A leucine on a helix of the Spiroplasma HPr family phosphocarrier protein sits at the centre of this binding site, and the starting nanobody (VHH) surrounds it with side chains from all three CDR loops and the framework.

Target sequence: MNNENKEIYAVQILDKAKVGLHARPVAKIVAITSDKKYQDTTVEVIKLADNTDLNNEISFTGEEPKANGKSILSFIGLAVKNENKIAFIIQGPNCKEIITAIKKVLKDENLIA

Starting nanobody: QVQLVESGGGLAKPGGSLRLSCVATGTTEPIEVAGWYRQAPGKDRELVAEILIDGKSSYADSVKGRFTISRDDAKNAVYLQMSDLKSEDTAVYYCNIFIFPDEDDDDDFDIYWGQGTRVTVSS

Predicted starting complex, target first:
């Protein structure tokens, strides 16, 4: 296990259309995370409580709704709506590269500030 | 009018095998993602397996190493090969496919569900 390669990226989804994290951007994220070059890296998506302070370290209870970030159907099942907060937990090689690519998708899709 | 035709369910003995098929008709659009869900009596529906347009797949832990999802894009078909069947695999299995909407894009994709095919594994 490469414990030094763990990154957490927490973000609030801010969709001008007020739909949220819908299928198209999820599919673009999963196209990145499911790429074979990242097969040794895990990607988990956690739906955070609405009152979570994203400016501080995130504590997880272990009971939060979660999804496999490499599965479109699992990710969509979180039903992430506009203004919901999520965290990507990425562990393994290339985790920073994956986070950078995820941020770009979210920005290009106008889903984050 | 997209329709899903599911087949391949039935009765199996523990350790046996079944192959489920799901054929999408009424569309020429590629299947972006397909999955098999199952629902046992008195339980919530659960995702069993998923296959993406590029052929990558993922599985629920309970079926890893025993089930294989595959696709045949020429036939618009998705398959679930079930091996080493156990009584806890008894459920109604549903095919689910996603086809992205056209350029008039909205917040939803076109989602299609099969009517379900029953698998019974009797010990």
């Amino acid at each position: 296990m490469n414990n030094e390669n763990k990154e957490i990226y927490a973000v609030q989804i801010l969709d001008k259309a007020k739909v949220g994290l819908h299928a198209r951007p999820v599919a673009k994220i999963v196209a990145i995370t499911s790429d074979k070059k990242y097969q040794d890296t895990t990607v988990e998506v956690i739906k955070l409580a609405d009152n979570t302070d994203l400016n501080n370290e995130i504590s997880f209870t272990g009971e939060e709704p979660k999804a496999n970030g490499k599965s479109i159907l699992s990710f969509i099942g979180l039903a992430v709506k506009n203004e919901n907060k999520i965290a990507f937990i990425i562990q393994g090689p290339n985790c920073k590269e994956i986070i950078t690519a995820i941020k770009k998708v979210l920005k290009d899709e106008n889903l984050i500030a | 009018q997209v329709q899903l035709v599911e087949s391949g369910g039935g009765l199996a003995k523990p350790g046996g095998s079944l192959r489920l098929s799901c054929v999408a008709t009424g569309t020429t659009e590629p299947i972006e993602v397909a999955g098999w869900y199952r629902q046992a009596p008195g339980k919530d529906r659960e995702l069993v397996a998923e296959i993406l347009i590029d052929g990558k797949s993922s599985y629920a832990d309970s079926v890893k190493g025993r089930f294989t999802i595959s696709r045949d894009d020429a036939k618009n078909a998705v398959y679930l090969q079930m091996s080493d069947l156990k009584s806890e695999d008894t459920a109604v299995y549903y095919c689910n496919i996603f086809i992205f909407p056209d350029e008039d894009d909205d917040d939803d994709f076109d989602i299609y569900w099969g009517q379900g095919t029953r698998v019974t594994v009797s010990s």

That leucine is the target's Leu73, flanked by Ser71, Ile72, Ser74 and Ile76, with a second helical stretch from Ala23 to Ser34 alongside. All structures and binding outcomes here are computational estimates, and none has been measured. Each round mutates the parent sequence, meaning the best nanobody so far. Numbering runs sequentially along each chain and follows no antibody scheme.

## Round 1: CDR3

p.Phe100Thr + p.Asp107Thr is predicted to weaken binding sharply. In the parent sequence, Phe100 lies against the target's Ala23 and Ala27, and Asp107 against its Val19. The mutant has no reliable pose. Threonine may be too small to cover the two alanines, but neither mutation is tested alone.

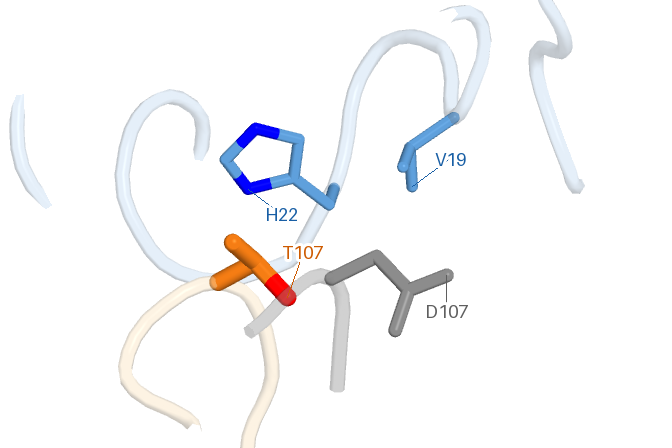
The site of p.Asp107Thr near target Val19 and His22, with the old side chain gray, the new one orange and target residues blue. Each close-up shows one of several predicted models, with close polar atoms joined by dashes; a bond that most other predictions lack is treated as absent in the text.

## Round 2: CDR1 and CDR3

With p.Gly35Gln + p.Asp107Thr, predicted affinity falls steeply. Binder Gly35 only grazes target Leu73, and a glutamine there could crowd the centre of the interface. No dependable complex emerges to check this, and replacing Asp107, as in round 1, may also contribute.

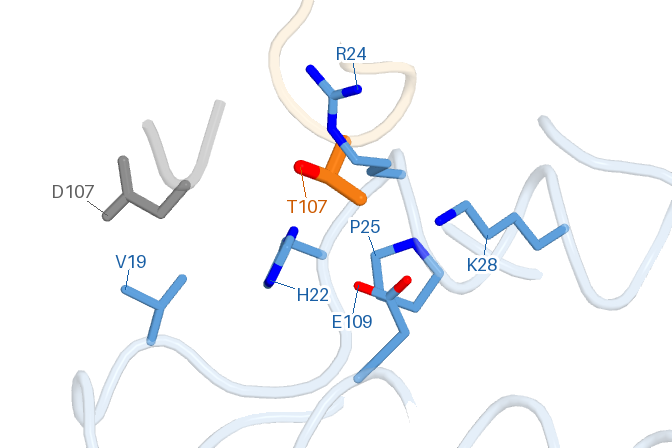
The p.Asp107Thr variant overlaid on the parent pose, near target Val19, His22 and Arg24.

## Round 3: CDR1 and CDR2

p.Ala34Met + p.Glu50Leu is predicted to diminish binding greatly, and the mutant cannot be placed with confidence. Binder Ala34 hardly reaches target Leu73, whereas Glu50 hydrogen-bonds to the target's Ser71 and to the backbone of its Ile72 and Leu73. A carboxylate suits the exposed backbone NH groups at the start of a helix. Leucine cannot accept those bonds, a likely cost, though the bulkier methionine may matter too.

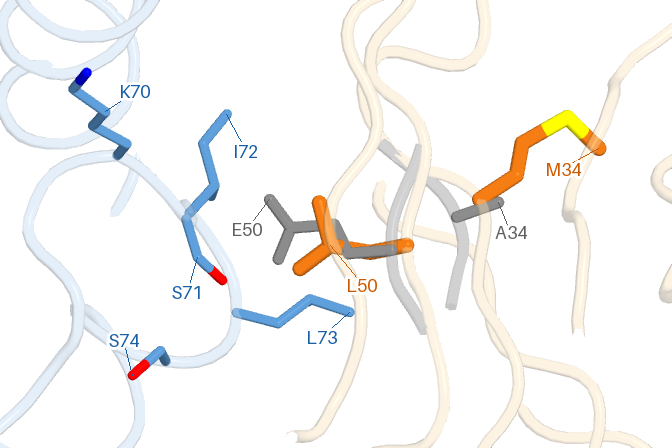
The p.Ala34Met + p.Glu50Leu variant overlaid on the parent pose, beside target Lys70 through Ser74.

## Round 4: CDR1

After p.Val33Asp + p.Gly35Lys, predicted affinity falls a long way. Binder Val33 rests on target Ile72 and Leu73, with Gly35 close by. Burying charges against these hydrophobic residues is probably expensive, although the mutant gives no trustworthy pose to inspect.

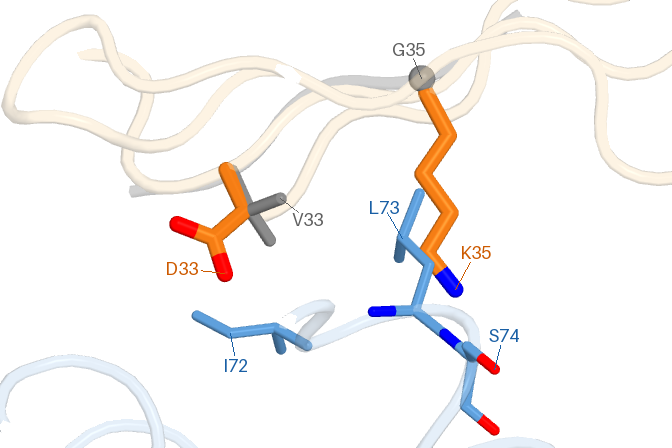
The p.Val33Asp + p.Gly35Lys variant overlaid on the parent pose, beside target Ile72, Leu73 and Ser74.

## Round 5: CDR2 and CDR3

p.Glu50Leu + p.Asp107Tyr is predicted to weaken binding severely, with no convincing pose. Leucine again removes the carboxylate that engages target Ser71, while tyrosine puts a large ring where aspartate meets target Val19. Two poor results with different partners cast suspicion on Leu50 without isolating it.

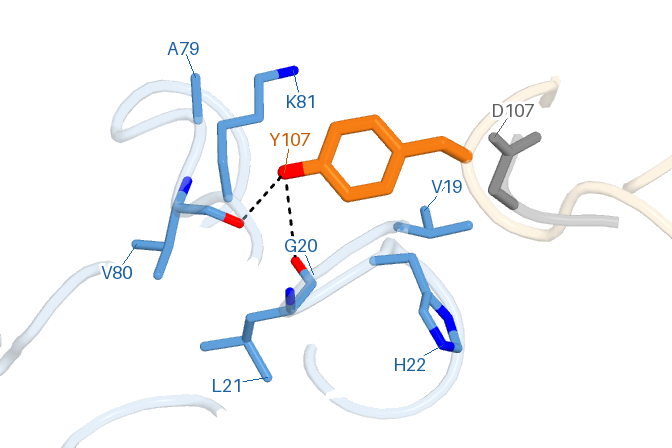
The site of p.Asp107Tyr, with target Val19 through His22 and Ala79 through Lys81.

## Round 6: CDR2 and CDR3

For p.Glu50Phe + p.Phe98Ser, predicted affinity falls sharply and the pose is uncertain. Phenylalanine cannot reproduce the hydrogen bonds of Glu50, and serine offers little of the surface that Phe98 lays against target Leu73 and Ile76. Either loss could explain the result.

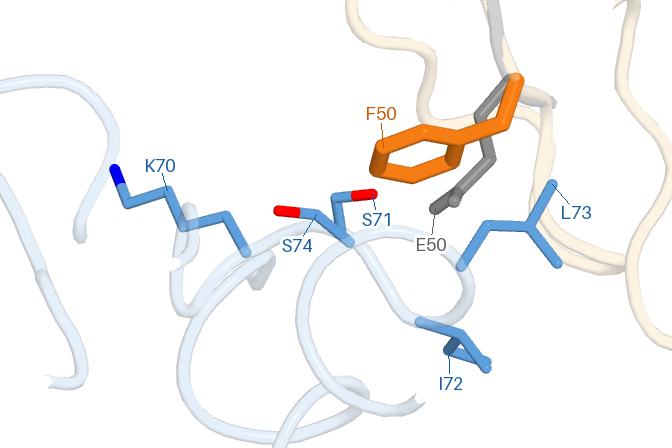
The p.Glu50Phe variant overlaid on the parent pose, beside target Lys70 through Ser74.

## Round 7: CDR3

p.Phe98Leu + p.Phe109Tyr is predicted to strengthen binding, and both mutations enter the parent sequence. Leu98 only brushes target Leu73 and Ile76, where phenylalanine packs closely. Meanwhile Tyr109 keeps the old ring's contact with target Ala23 and also reaches Ile76. A smaller residue at 98 may let the nearby ring settle better, but the credit belongs to the pair.

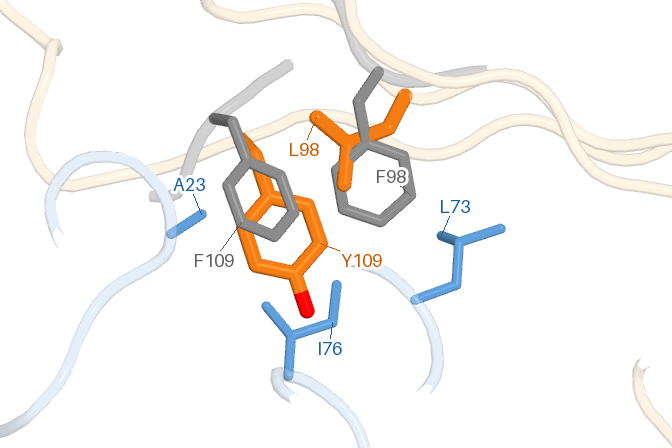
The sites of p.Phe98Leu + p.Phe109Tyr, with target Ala23, Leu73 and Ile76.

## Round 8: CDR1 and CDR3

With p.Pro30Gly + p.Asp106Pro, predicted affinity falls heavily, and no reliable complex is found. Binder Pro30 has no stable target contact and Asp106 only skims target Arg24, so contacts explain little. Removing one proline and adding another may disturb the loop shapes.

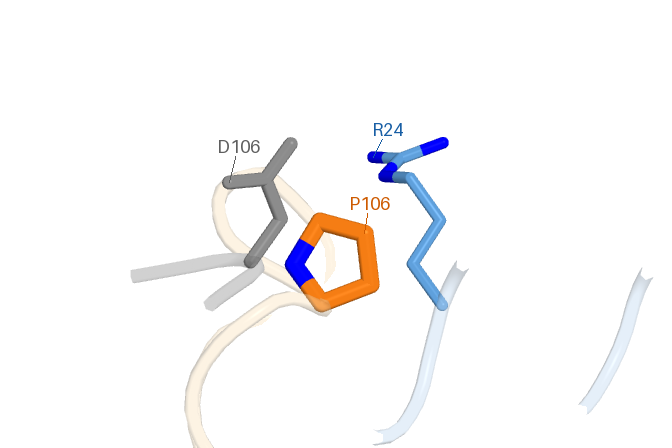
The site of p.Asp106Pro, with target Arg24.

## Round 9: CDR2 and CDR3

p.Leu52Trp + p.Asp106Ser is predicted to diminish binding. Leu52 packs against target Ile72, and tryptophan extends that contact to the target's Val30 and Ser34. However, binder Glu50 stops packing against Ile72, binder Lys56 leaves Ser34, and Ser106 loses aspartate's faint touch on target Arg24. The large ring may gain its reach by displacing its neighbours.

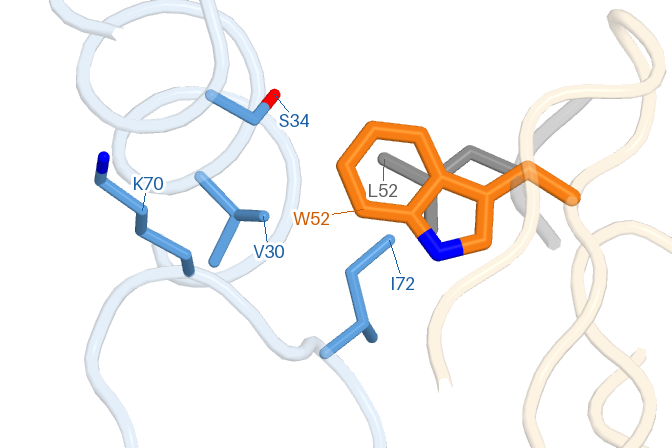
The site of p.Leu52Trp, with target Val30, Ser34, Lys70 and Ile72.

## Round 10: CDR3

p.Asn96Asp + p.Phe100Tyr makes predicted affinity fall steeply. In the current parent sequence, Phe100 covers target Ala23, Arg24 and Ala27. Tyr100 holds no steady contact, the pose shifts, and binder Lys56 loses target Ser34. The added hydroxyl may fit poorly, or the trouble may be the new charge at 96, which grazes target Leu73 as the asparagine does.

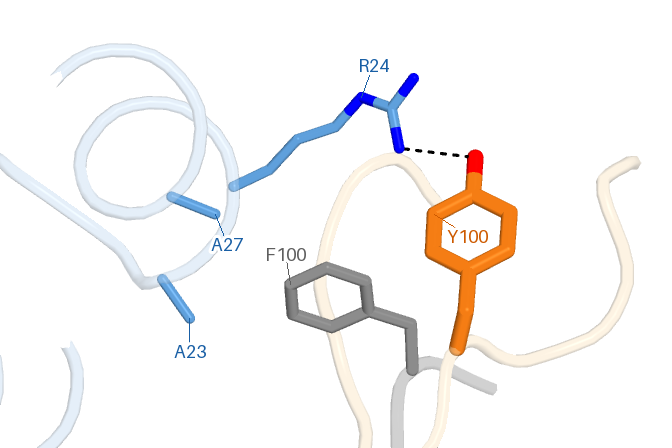
The site of p.Phe100Tyr, with target Ala23, Arg24 and Ala27.

## Round 11: CDR1 and CDR3

p.Val33Asn + p.Tyr109Gly is predicted to weaken binding greatly. Asn33 retains valine's contact with target Ile72 but loses Leu73. Gly109 scarcely meets target Ala23, whereas tyrosine covers both Ala23 and Ile76. A new backbone hydrogen bond between binder Asp107 and target Arg24 apparently cannot repay the lost hydrophobic packing.

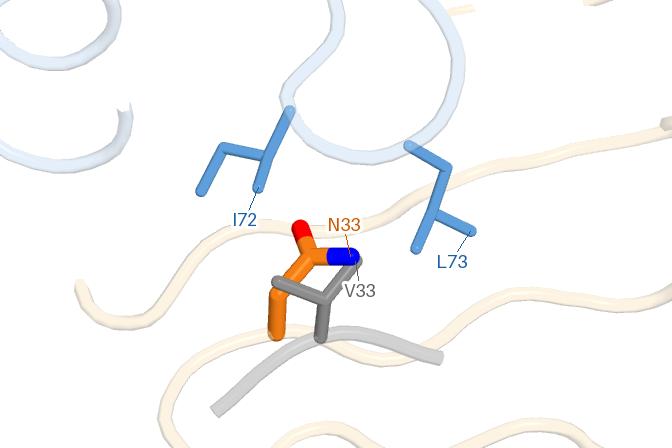
The site of p.Val33Asn, with target Ile72 and Leu73.

## Round 12: CDR2 and CDR3

Under p.Ser58Ile + p.Asp110Glu, predicted affinity falls sharply. Ser58 lightly touches target Asn68, Lys70 and Ser71, while isoleucine presses against the target's Ser34, Lys70 and Ser71. Position 110 has no lasting contact either way. Binder Leu98 gains packing against target Leu73, and Asp106 gains a salt bridge to target Arg24, but framework Leu47 loses target Leu73 and Phe100 loses target Ala27. Extra bulk at 58 may unseat more valuable contacts than it creates.

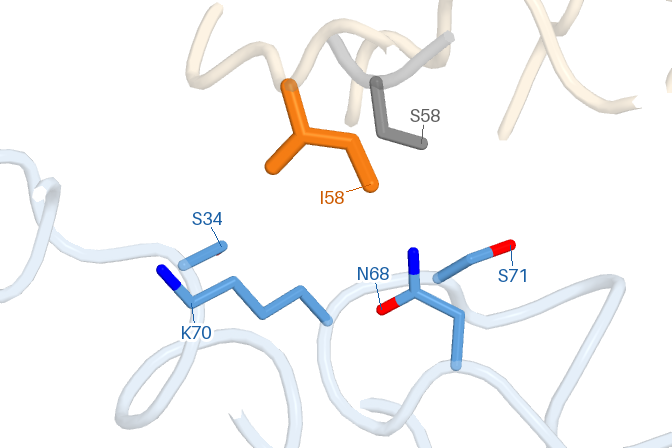
The site of p.Ser58Ile, with target Ser34, Asn68, Lys70 and Ser71.

## Round 13: CDR2 and CDR3

p.Lys56Ser + p.Asp106Leu is predicted to diminish binding severely, leaving no dependable pose. Serine is probably too short to replace lysine against target Ser34, and leucine removes a negative charge near target Arg24. Their effects cannot be separated.

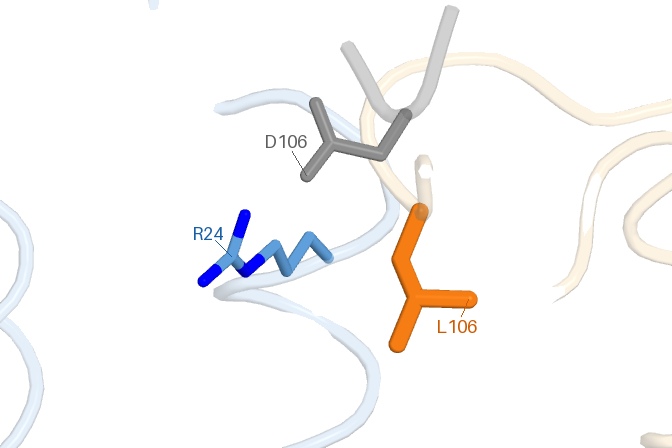
The site of p.Asp106Leu, with target Arg24.

## Round 14: CDR2 and CDR3

p.Lys56Arg + p.Asp106Glu leaves predicted affinity about level, so the parent sequence stays. Where lysine simply rests on target Ser34, arginine hydrogen-bonds to that serine and to the target backbone at Ala31 and Ser34. Glu106, though, loses the light contact with target Arg24, and framework Tyr37 no longer packs against target Leu73. Gains and losses may cancel.

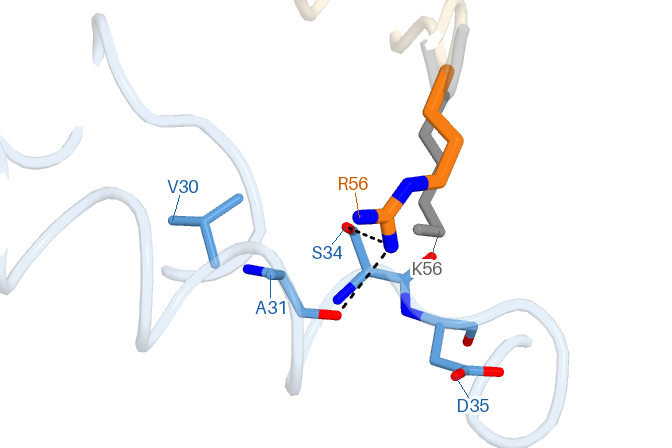
The site of p.Lys56Arg, with target Val30, Ala31, Ser34 and Asp35.

## Round 15: CDR2 and CDR3

p.Lys56Arg + p.Ile97Phe is predicted to boost binding, and both mutations are carried forward. Arg56 makes the same hydrogen bonds as in round 14, its guanidinium group being well suited to backbone carbonyls at the end of a helix. Neither isoleucine nor phenylalanine at 97 has a steady target contact. Phe97 may help indirectly, or keeping Asp106 may let a benefit from arginine show; the contacts do not settle which.

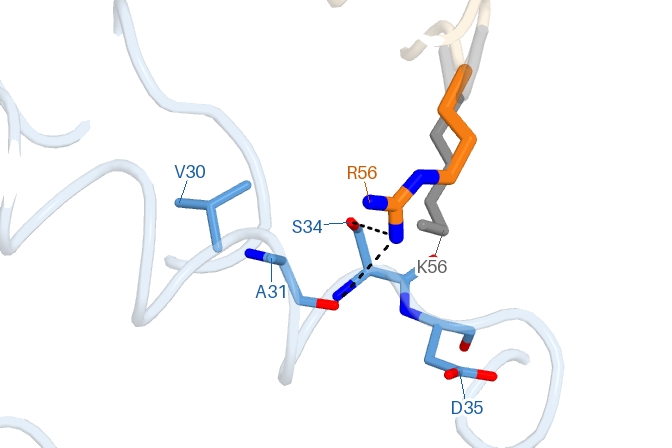
The site of p.Lys56Arg, beside target Val30, Ala31, Ser34 and Asp35.

## Round 16: CDR2 and CDR3

With p.Ser58Val + p.Asp106Ile, predicted affinity falls far below that of the parent sequence. Both positions turn glancing contacts into packing, Val58 against target Lys70 and Ser71, and Ile106 against target Arg24. Binder Leu98 also gains target Leu73, and Asp107 hydrogen-bonds to target His22. Yet binder Leu47 trades the target's Leu73 and Ser74 for its Asn68, and Phe100 loses target Arg24. As in round 12, a branched residue at 58 may disturb the central packing.

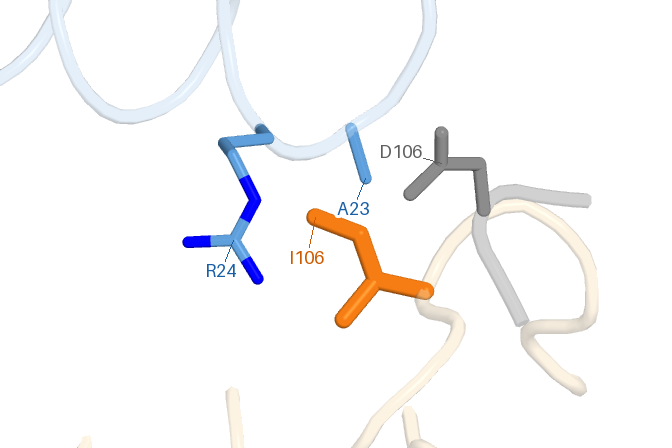
The site of p.Asp106Ile near target Ala23 and Arg24, with the parent binder overlaid on the new pose.

## Round 17: CDR1 and CDR3

p.Thr28Asp + p.Glu103Pro is predicted to weaken binding. Binder position 28 has no stable target contact before or after, and 103 just skims target Arg24 in both forms. The contacts do not explain the decline, though altered charge or loop flexibility might.

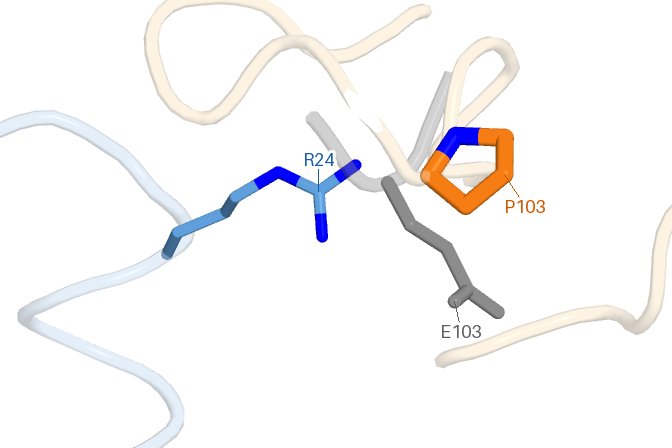
The site of p.Glu103Pro, with target Arg24.

## Round 18: CDR1 and CDR2

Following p.Ala34Gly + p.Ser58Val, predicted affinity falls steeply. Binder position 34 still only grazes target Leu73, while Val58 packs against target Lys70 in place of serine's light touch on Ser71. Binder Asn96 gains target Leu73, but Leu47 loses the target's Leu73 and Ser74, and Phe100 loses its Ala27. Every variant with a branched residue at 58 loses the packing between binder Leu47 and target Leu73, which suggests a shared cause, although each carries a second mutation.

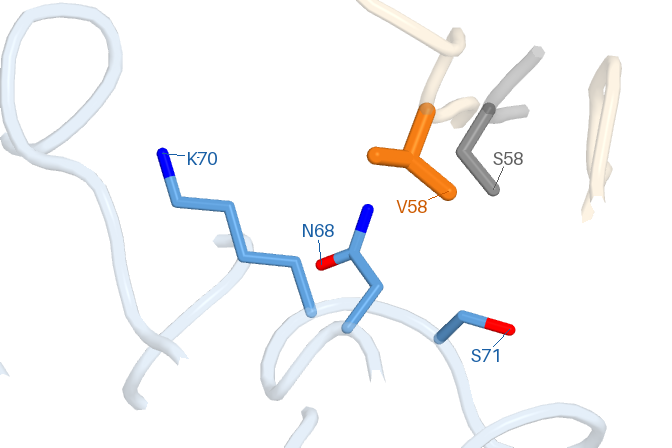
The site of p.Ser58Val, with target Asn68, Lys70 and Ser71.

## What the predictions favor

The best design is the one from round 15, carrying p.Lys56Arg + p.Ile97Phe + p.Phe98Leu + p.Phe109Tyr. Its predicted binding is far stronger than that of the starting nanobody, and its interface is modelled with moderate confidence.

Final nanobody: QVQLVESGGGLAKPGGSLRLSCVATGTTEPIEVAGWYRQAPGKDRELVAEILIDGRSSYADSVKGRFTISRDDAKNAVYLQMSDLKSEDTAVYYCNFLIFPDEDDDDDYDIYWGQGTRVTVSS

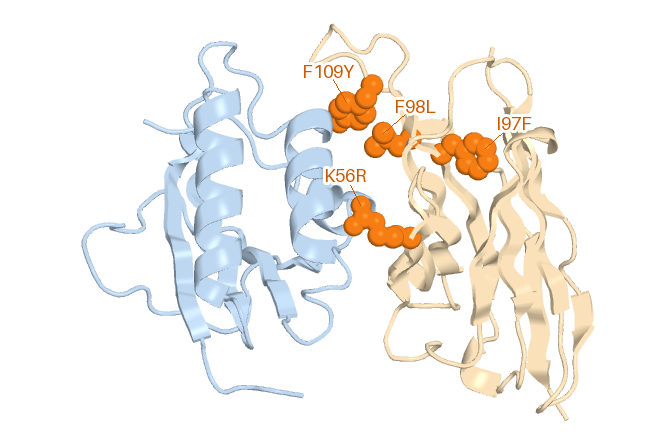
The whole final complex, with the target pale blue, the binder pale orange and side chains that differ from the start as orange spheres.

The predictions favor a hydrophobic cradle for the target's Ile72 and Leu73, built from binder Val33, Tyr37, Leu47 and Leu52. Within it, Glu50 supplies a carboxylate for target Ser71 and the adjoining backbone. Along the other helix, they favor aromatic rings, with Phe100 over target Ala23, Arg24 and Ala27 and Tyr109 against target Ala23, and an arginine at 56 donating hydrogen bonds to target Ala31 and Ser34. The predicted gains come in pairs, Leu98 with Tyr109 and Arg56 with Phe97, so those are best kept together.

Because every round changes two residues, the cautions are inferences too. On the binder, the predictions argue against hydrophobic replacements for Glu50, polar residues at 33, long side chains at 35, tryptophan at 52, branched hydrophobic residues in place of Ser58, threonine or tyrosine at 100, and loss of the ring at 109. No variant that replaces the acidic CDR3 residues improves predicted affinity. Added contacts at the rim are not favored when they come at the expense of the packing around the target's Ile72 and Leu73.